The target is Barrier-to-autointegration factor A.

Target sequence: MSSTSQKHRDFVAEPMGEKSVQCLAGIGEALGHRLEEKGFDKAYVVLGQFLVLKKDEELFKEWLKDICSANAKQSRDCYGCLKEWCDAFL

Starting minibinder sequence: SAAAQLSDKEIEEIVEELAELYEAHGDIYANLDEILERIAEIFRKYMPGISEEELQLEVIKAIAAMAAAKAYGEKGKEKLRHWLREILREARRQ

Predicted complex (target, then binder):
């Protein structure tokens, strides 16, 4: 319940490099394809949006819902994944 | 697209200007607004007809590449040059 997924742990364990947007926790094939259609094909491009939104949790979740129809769990998972990655590498 | 008119020489010039900006700042997030503004200035210099929508996406890609590159320490600047070249070449193709 309170544990992170394996996908989350894998993502935050190393620099993200050229990883697909689908490597982000909470982002599966359907959401990934929608993000790719808008130019967000790599995980790092989503990181860029997260930074532009000043790492604000609510603004980022709202953006993710607007751009790819993420639900509350998917949005929370993606936010947490990016925040933890940033804490580790930035 | 405005990027469609970029020459290989212009791409290399943009890449070097962005790499210099990257190196000048140790902490991307602490200087985020300044860096974003400088990225936009660089893109407008080389692509003066760029739409606001296209500019915003390209700025996001550039800042994202800079942030991701910091994770690589000393190797970050060269990784950044590689990623920026690919970003700009792809933008030119669209």
């Amino acid at each position: 319940m309170s544990s992170t997924s394996q996908k989350h742990r894998d993502f935050v364990a190393e620099p993200m490099g050229e990883k697909s947007v689908q490597c982000l926790a909470g982002i599966g094939e359907a959401l990934g394809h929608r993000l790719e259609e808008k130019g967000f094909d790599k995980a790092y491009v989503v990181l860029g949006q997260f930074l532009v939104l000043k790492k604000d949790e609510e603004l980022f979740k709202e953006w993710l819902k607007d751009i790819c129809s993420a639900n509350a769990k998917q949005s929370r998972d993606c936010y947490g994944c990016l925040k933890e990655w940033c804490d580790a590498f930035l | 697209s405005a990027a469609a008119q970029l020459s290989d020489k212009e791409i290399e010039e943009i890449v070097e200007e962005l790499a210099e900006l990257y190196e000048a700042h140790g902490d991307i997030y602490a200087n985020l607004d300044e860096i974003l503004e400088r990225i936009a200035e660089i893109f407008r210099k080389y692509m003066p007809g760029i739409s606001e929508e296209e500019l915003q996406l390209e700025v996001i890609k550039a800042i994202a590449a800079m942030a991701a590159a910091k994770a690589y320490g000393e190797k970050g600047k060269e990784k950044l040059r590689h990623w920026l070249r690919e970003i700009l070449r792809e933008a030119r193709r669209q």

All structures and binding outcomes described here come from computational prediction, and none has been measured.

The first step swaps Ala65 to Trp in helix 3 of the starting binder, where the alanine only grazes the target's Tyr44. The swap is predicted to diminish binding, so the starting design remains the template, the best design so far. The tryptophan packs against target Glu18 and Tyr44 and hydrogen-bonds to the latter, but binder Trp83 loses its hold on target Gly17 and its hydrogen bond to Glu18. The new ring may be competing with an existing anchor.

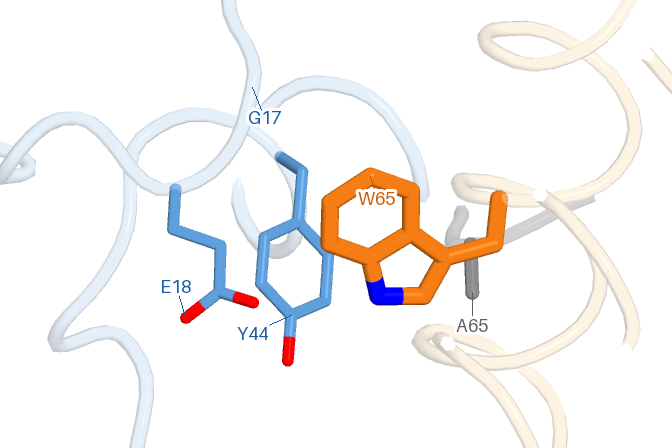
Ala65 to Trp, with the old side chain in gray, the new one in orange, and target Gly17, Glu18 and Tyr44 in blue. Throughout, dashed lines are the polar contacts of just the one model drawn; the text follows the consensus of the predictions, so the two can differ.

In helix 2, Asp33 to Tyr replaces a residue that forms a salt bridge with target Lys54. Predicted binding diminishes. The tyrosine lies against that lysine and hydrogen-bonds to the backbone of target Val52, while binder Leu32 loses contact with the lysine. These neutral contacts apparently cannot replace a pair of opposite charges.

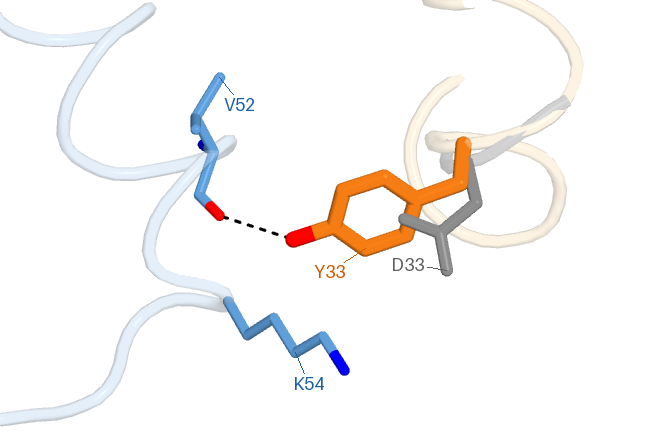
Asp33 to Tyr, beside target Val52 and Lys54.

Ala67 to Ile enlarges a helix 3 residue that lightly touches target Leu47, Leu51, Trp85 and Leu90. This is predicted to diminish binding sharply. The isoleucine does pack against Leu51 and Leu90, so the contacts alone do not explain the loss. Perhaps the space is too tight for a branched side chain.

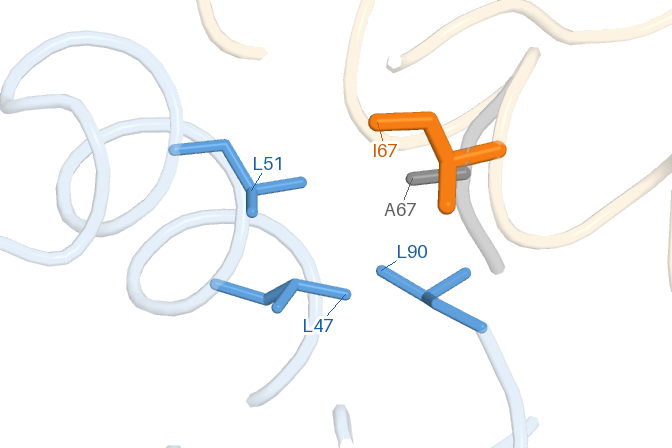
Ala67 to Ile, with target Leu47, Leu51 and Leu90.

The next step is Tyr29 to Glu in helix 2. The tyrosine rests against target Lys54 and Lys55 and hydrogen-bonds to the backbone of Lys54. The swap is predicted to boost binding greatly, and this variant becomes the template. Glu29 forms a salt bridge with target Lys55 and packs against both it and Leu51. A negative charge probably suits this lysine-bearing loop better than an aromatic ring, even at the cost of the backbone hydrogen bond.

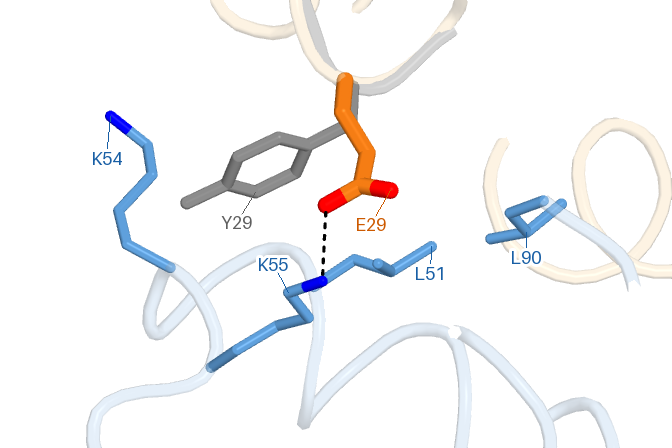
Tyr29 to Glu, among target Leu51, Lys54, Lys55 and Leu90.

Glu13 to Arg reverses a charge in helix 1, at a position with no lasting target contact. Predicted binding is essentially unchanged, and the template keeps Glu13. The arginine finds no partner on the target either, so charge here probably matters little to the interface.

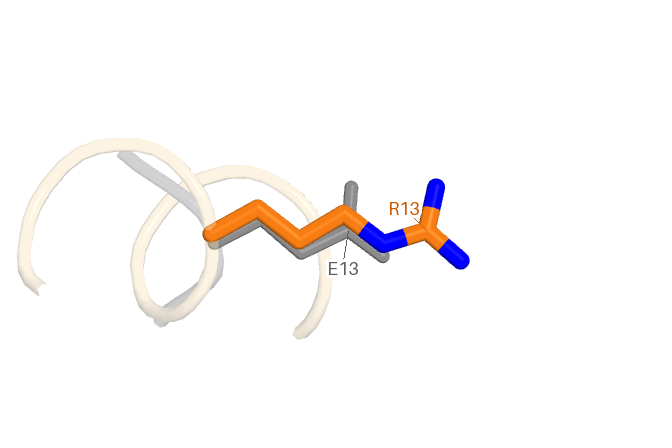
Glu13 to Arg, with no target residue near enough to draw.

Ala67 to Trp returns to helix 3, where the template's alanine now sits against target Leu90. Binding is predicted to diminish steeply. The tryptophan reaches target Leu47, Leu51 and Leu90, but packing is lost between binder Glu29 and target Lys55, and between binder Ala71 and target Phe89. Together with the isoleucine result, this suggests that bulk here keeps the binder from seating closely, however well a hydrophobic side chain matches its surroundings.

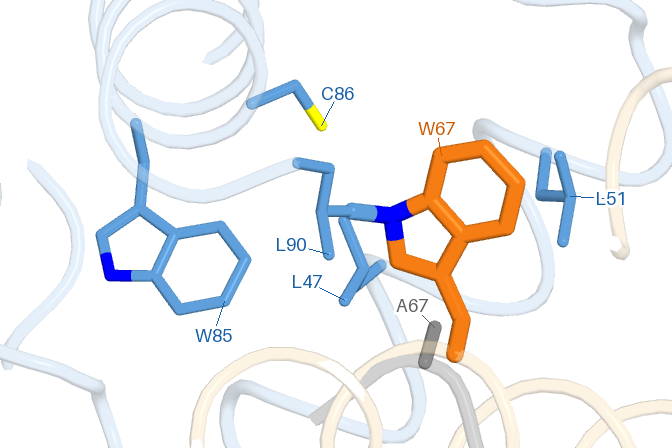
Ala67 to Trp, with target Leu47, Leu51, Trp85, Cys86 and Leu90.

Leu32 to Trp alters a helix 2 residue that leans on target Lys54. The prediction is for greatly diminished binding. The tryptophan contacts target Leu51 and Val52 instead, while binder Leu36 comes away from Val52 and binder Glu29 stops packing against target Lys55. The large ring seems to gain its contacts at its neighbors' expense.

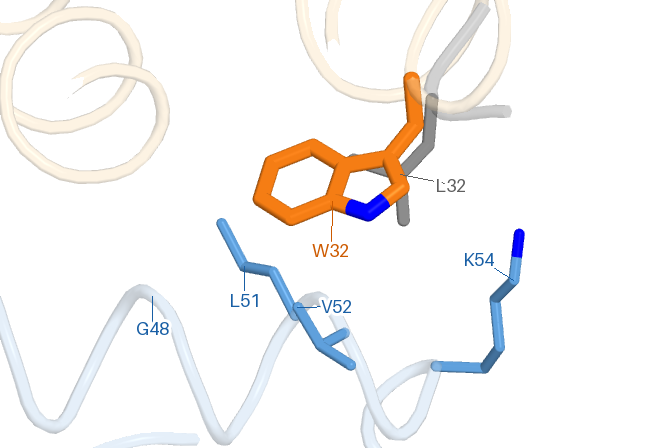
Leu32 to Trp, near target Gly48, Leu51, Val52 and Lys54.

Lys61 to Ser shortens a helix 3 side chain that only brushes target Gly39, Tyr44 and Val45. This step is predicted to diminish binding. The serine keeps just a faint touch on Tyr44, and binder Ile87 no longer packs against that tyrosine. The lysine's long chain may help fill this part of the interface, light as its contacts are.

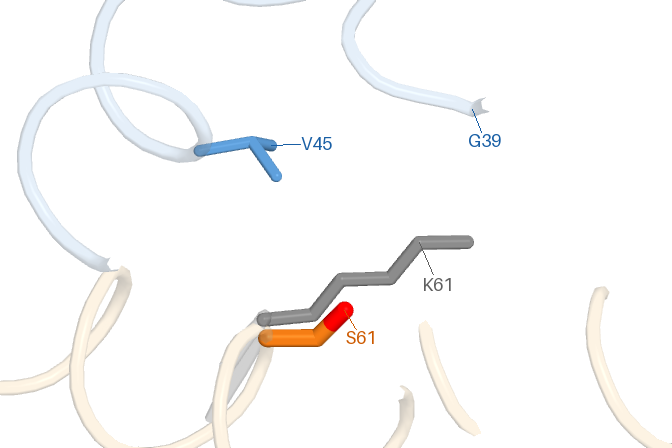
Lys61 to Ser, with target Gly39 and Val45.

Tyr72 to Met removes a helix 3 ring that lies on target Pro15 and Gly17. Modelled binding diminishes. The methionine hardly reaches Pro15 and leaves Gly17 behind. Flat aromatic rings often stack well on proline and on the exposed backbone of glycine, which a thin, flexible chain probably cannot match.

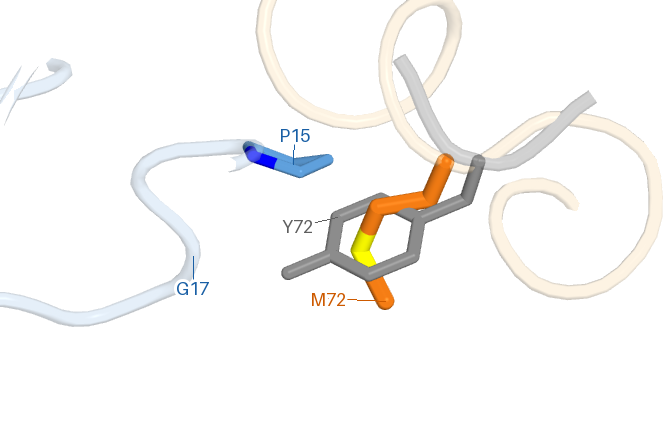
Tyr72 to Met, beside target Pro15 and Gly17.

Tyr72 to Arg replaces the same ring, still resting on target Pro15 and Gly17 in the template. It too is predicted to diminish binding. The arginine packs against Pro15, but binder Ala71 loses that proline, and binder Trp83 stops packing against target Gly17 and Glu18. Binder Leu57 and Ile60 gain contacts elsewhere, evidently without making up the difference. Both swaps suggest that this target loop prefers the ring.

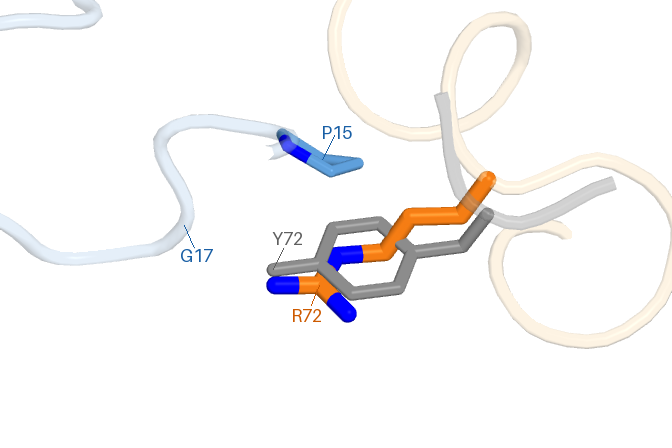
Tyr72 to Arg, beside target Pro15 and Gly17.

Glu29 to Gln neutralizes the residue that touches target Leu51 and forms a salt bridge with Lys55. Binding is predicted to diminish markedly. The glutamine still packs against Lys55 and hydrogen-bonds to it, but the salt bridge and the Leu51 contact are gone. Because the two side chains have nearly the same shape, this comparison points to charge as the important property.

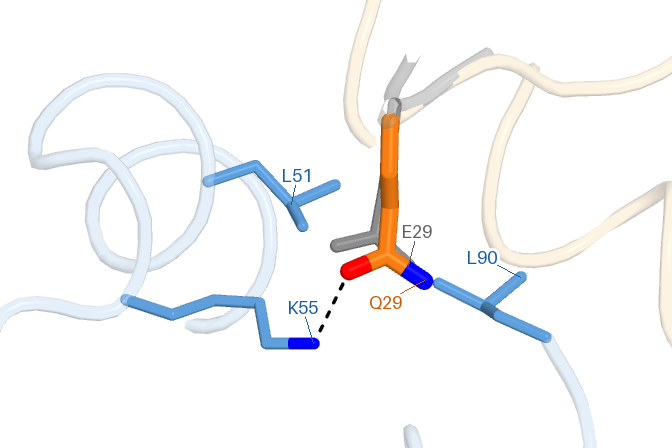
Glu29 to Gln, with target Leu51, Lys55 and Leu90.

Glu29 to Arg puts a positive charge in place of the glutamate paired with target Lys55. This swap is also predicted to diminish binding greatly. The arginine reaches target Leu90 and forms a salt bridge with target Asp87, yet its charge lies close to that of Lys55. Repulsion may add to the cost of losing the original pairing. Of the residues tried here, only glutamate complements the lysine's charge, and it stays in the template.

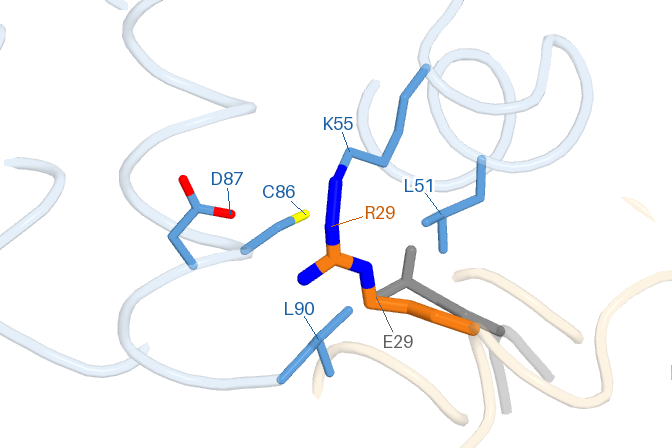
Glu29 to Arg, among target Leu51, Lys55, Cys86, Asp87 and Leu90.

Ala71 to Pro changes a helix 3 residue nestled against target Pro15, Trp85 and Phe89. The step is predicted to boost binding strongly, and Pro71 joins Glu29 in the template. The proline touches the same target residues, so no new partner explains the gain. Although proline often disrupts helices, here its ring may fit the aromatic patch more snugly, or fix the backbone in a useful shape.

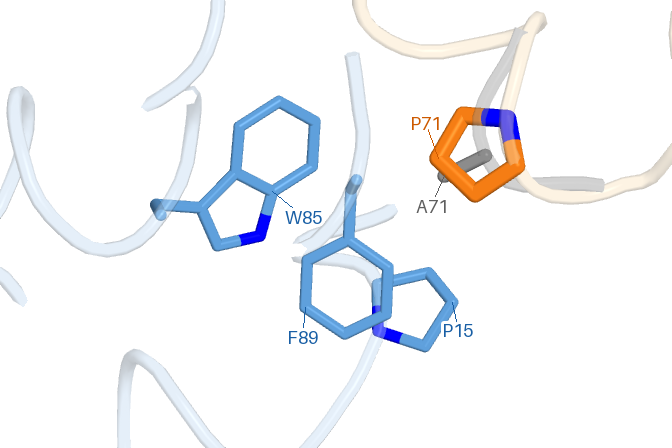
Ala71 to Pro, with target Pro15, Trp85 and Phe89.

In helix 4, His82 to Arg replaces a residue in glancing contact with target Glu18. Predicted binding holds about level, and the swap is not kept. The arginine likewise only skims Glu18 and forms no salt bridge. An opposite charge nearby seems to offer little unless it is positioned to pair.

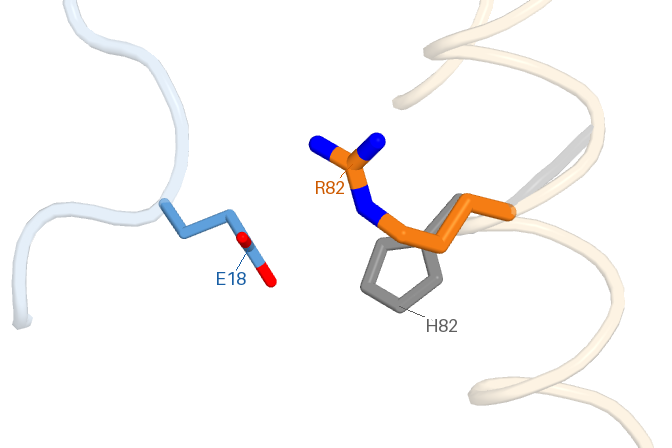
His82 to Arg, near target Glu18.

Ile60 to Ala trims a helix 3 side chain that packs against target Gly48 and Gln49. It is predicted to diminish binding severely. The alanine scarcely reaches those residues or Val52. Binder Ile63 picks up contact with Gly48, but binder Glu29 and Leu36 lose target Leu51 and Val52, respectively. Having no side chain, glycine leaves a hollow on a helix surface, and Ile60 probably fills it.

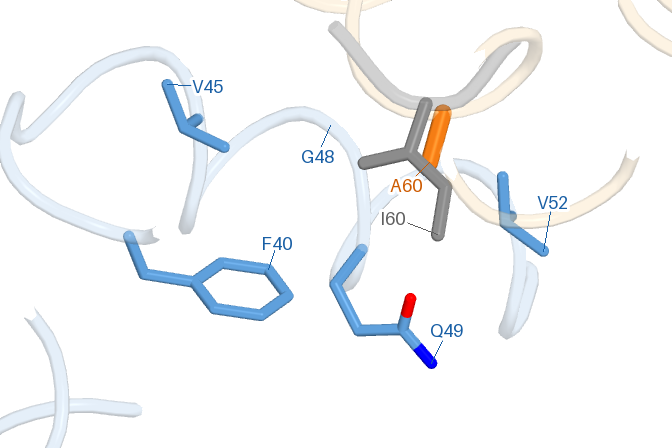
Ile60 to Ala, with target Phe40, Val45, Gly48, Gln49 and Val52.

Glu58 to Leu, also in helix 3, exchanges a charged residue that makes no persistent target contact for a hydrophobic one. Binding is predicted to stay much the same, and the template is unchanged. The leucine does not engage the target either, presumably because this position lies off the helix's binding face.

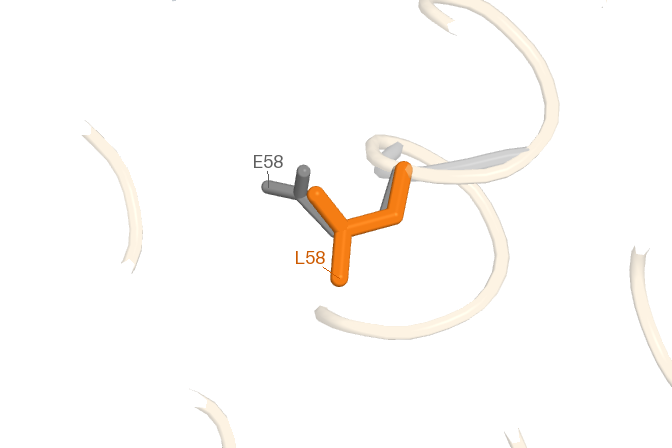
Glu58 to Leu, with no target residue within drawing range.

Ile87 to Val takes one carbon from a helix 4 side chain that rests on target Tyr44. There is no appreciable change in predicted binding, so Ile87 stays. The valine touches the tyrosine only faintly, which suggests that close packing from this position contributes little.

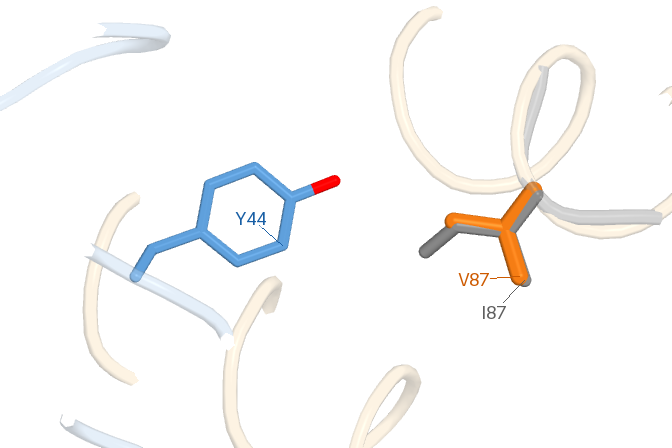
Ile87 to Val, beside target Tyr44.

Trp83 to Lys replaces the helix 4 ring that covers target Gly17 and Glu18 and hydrogen-bonds to Glu18. The swap is predicted to diminish binding. The lysine forms a salt bridge with Glu18 and packs against target Tyr44, while binder Ala68 loses that tyrosine and binder Glu29 loses target Leu51. The new charge pair apparently does not repay the loss of the ring's broad surface.

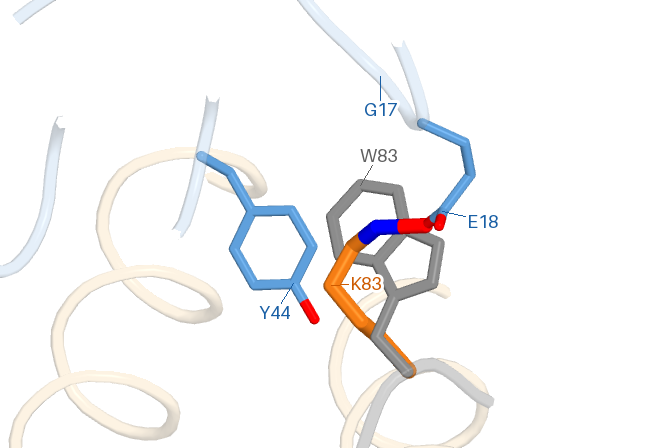
Trp83 to Lys, with target Gly17, Glu18 and Tyr44.

The best design overall carries Tyr29 to Glu and Ala71 to Pro, and it is predicted to bind far better than the start, with a confidently modelled interface.

Final sequence: SAAAQLSDKEIEEIVEELAELYEAHGDIEANLDEILERIAEIFRKYMPGISEEELQLEVIKAIAAMAAAKPYGEKGKEKLRHWLREILREARRQ

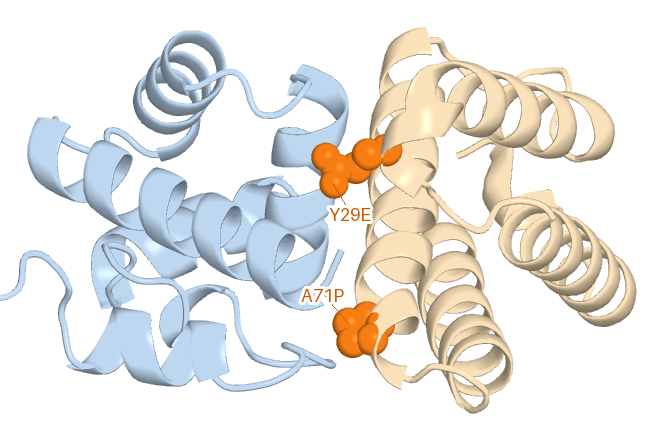
The whole final complex, with the target in pale blue, the binder in pale orange, and the changed side chains, Glu29 and Pro71, as orange spheres.

Against this target, the predictions favor acidic side chains on helix 2, with Glu29 facing target Lys55 and Asp33 facing target Lys54. On helix 3 they favor hydrophobic residues sized to the surface: isoleucine at 60 over target Gly48, a small alanine at 67 beside target Leu90, and proline at 71 against target Pro15, Trp85 and Phe89. They also prefer the aromatic Tyr72 and Trp83 along the target loop from Pro15 to Glu18.

The changes to avoid, by the same predictions, are removing the negative charge at binder positions 29 or 33, adding bulk at 32, 65 or 67, cutting back the side chains at 60 or 61, and trading the rings at 72 or 83 for flexible chains. Binder positions 13, 58, 82 and 87 tolerate the swaps tried but gain nothing from them. Throughout, the predictions favor matched charge and close fit over larger side chains that win new contacts by disturbing existing ones.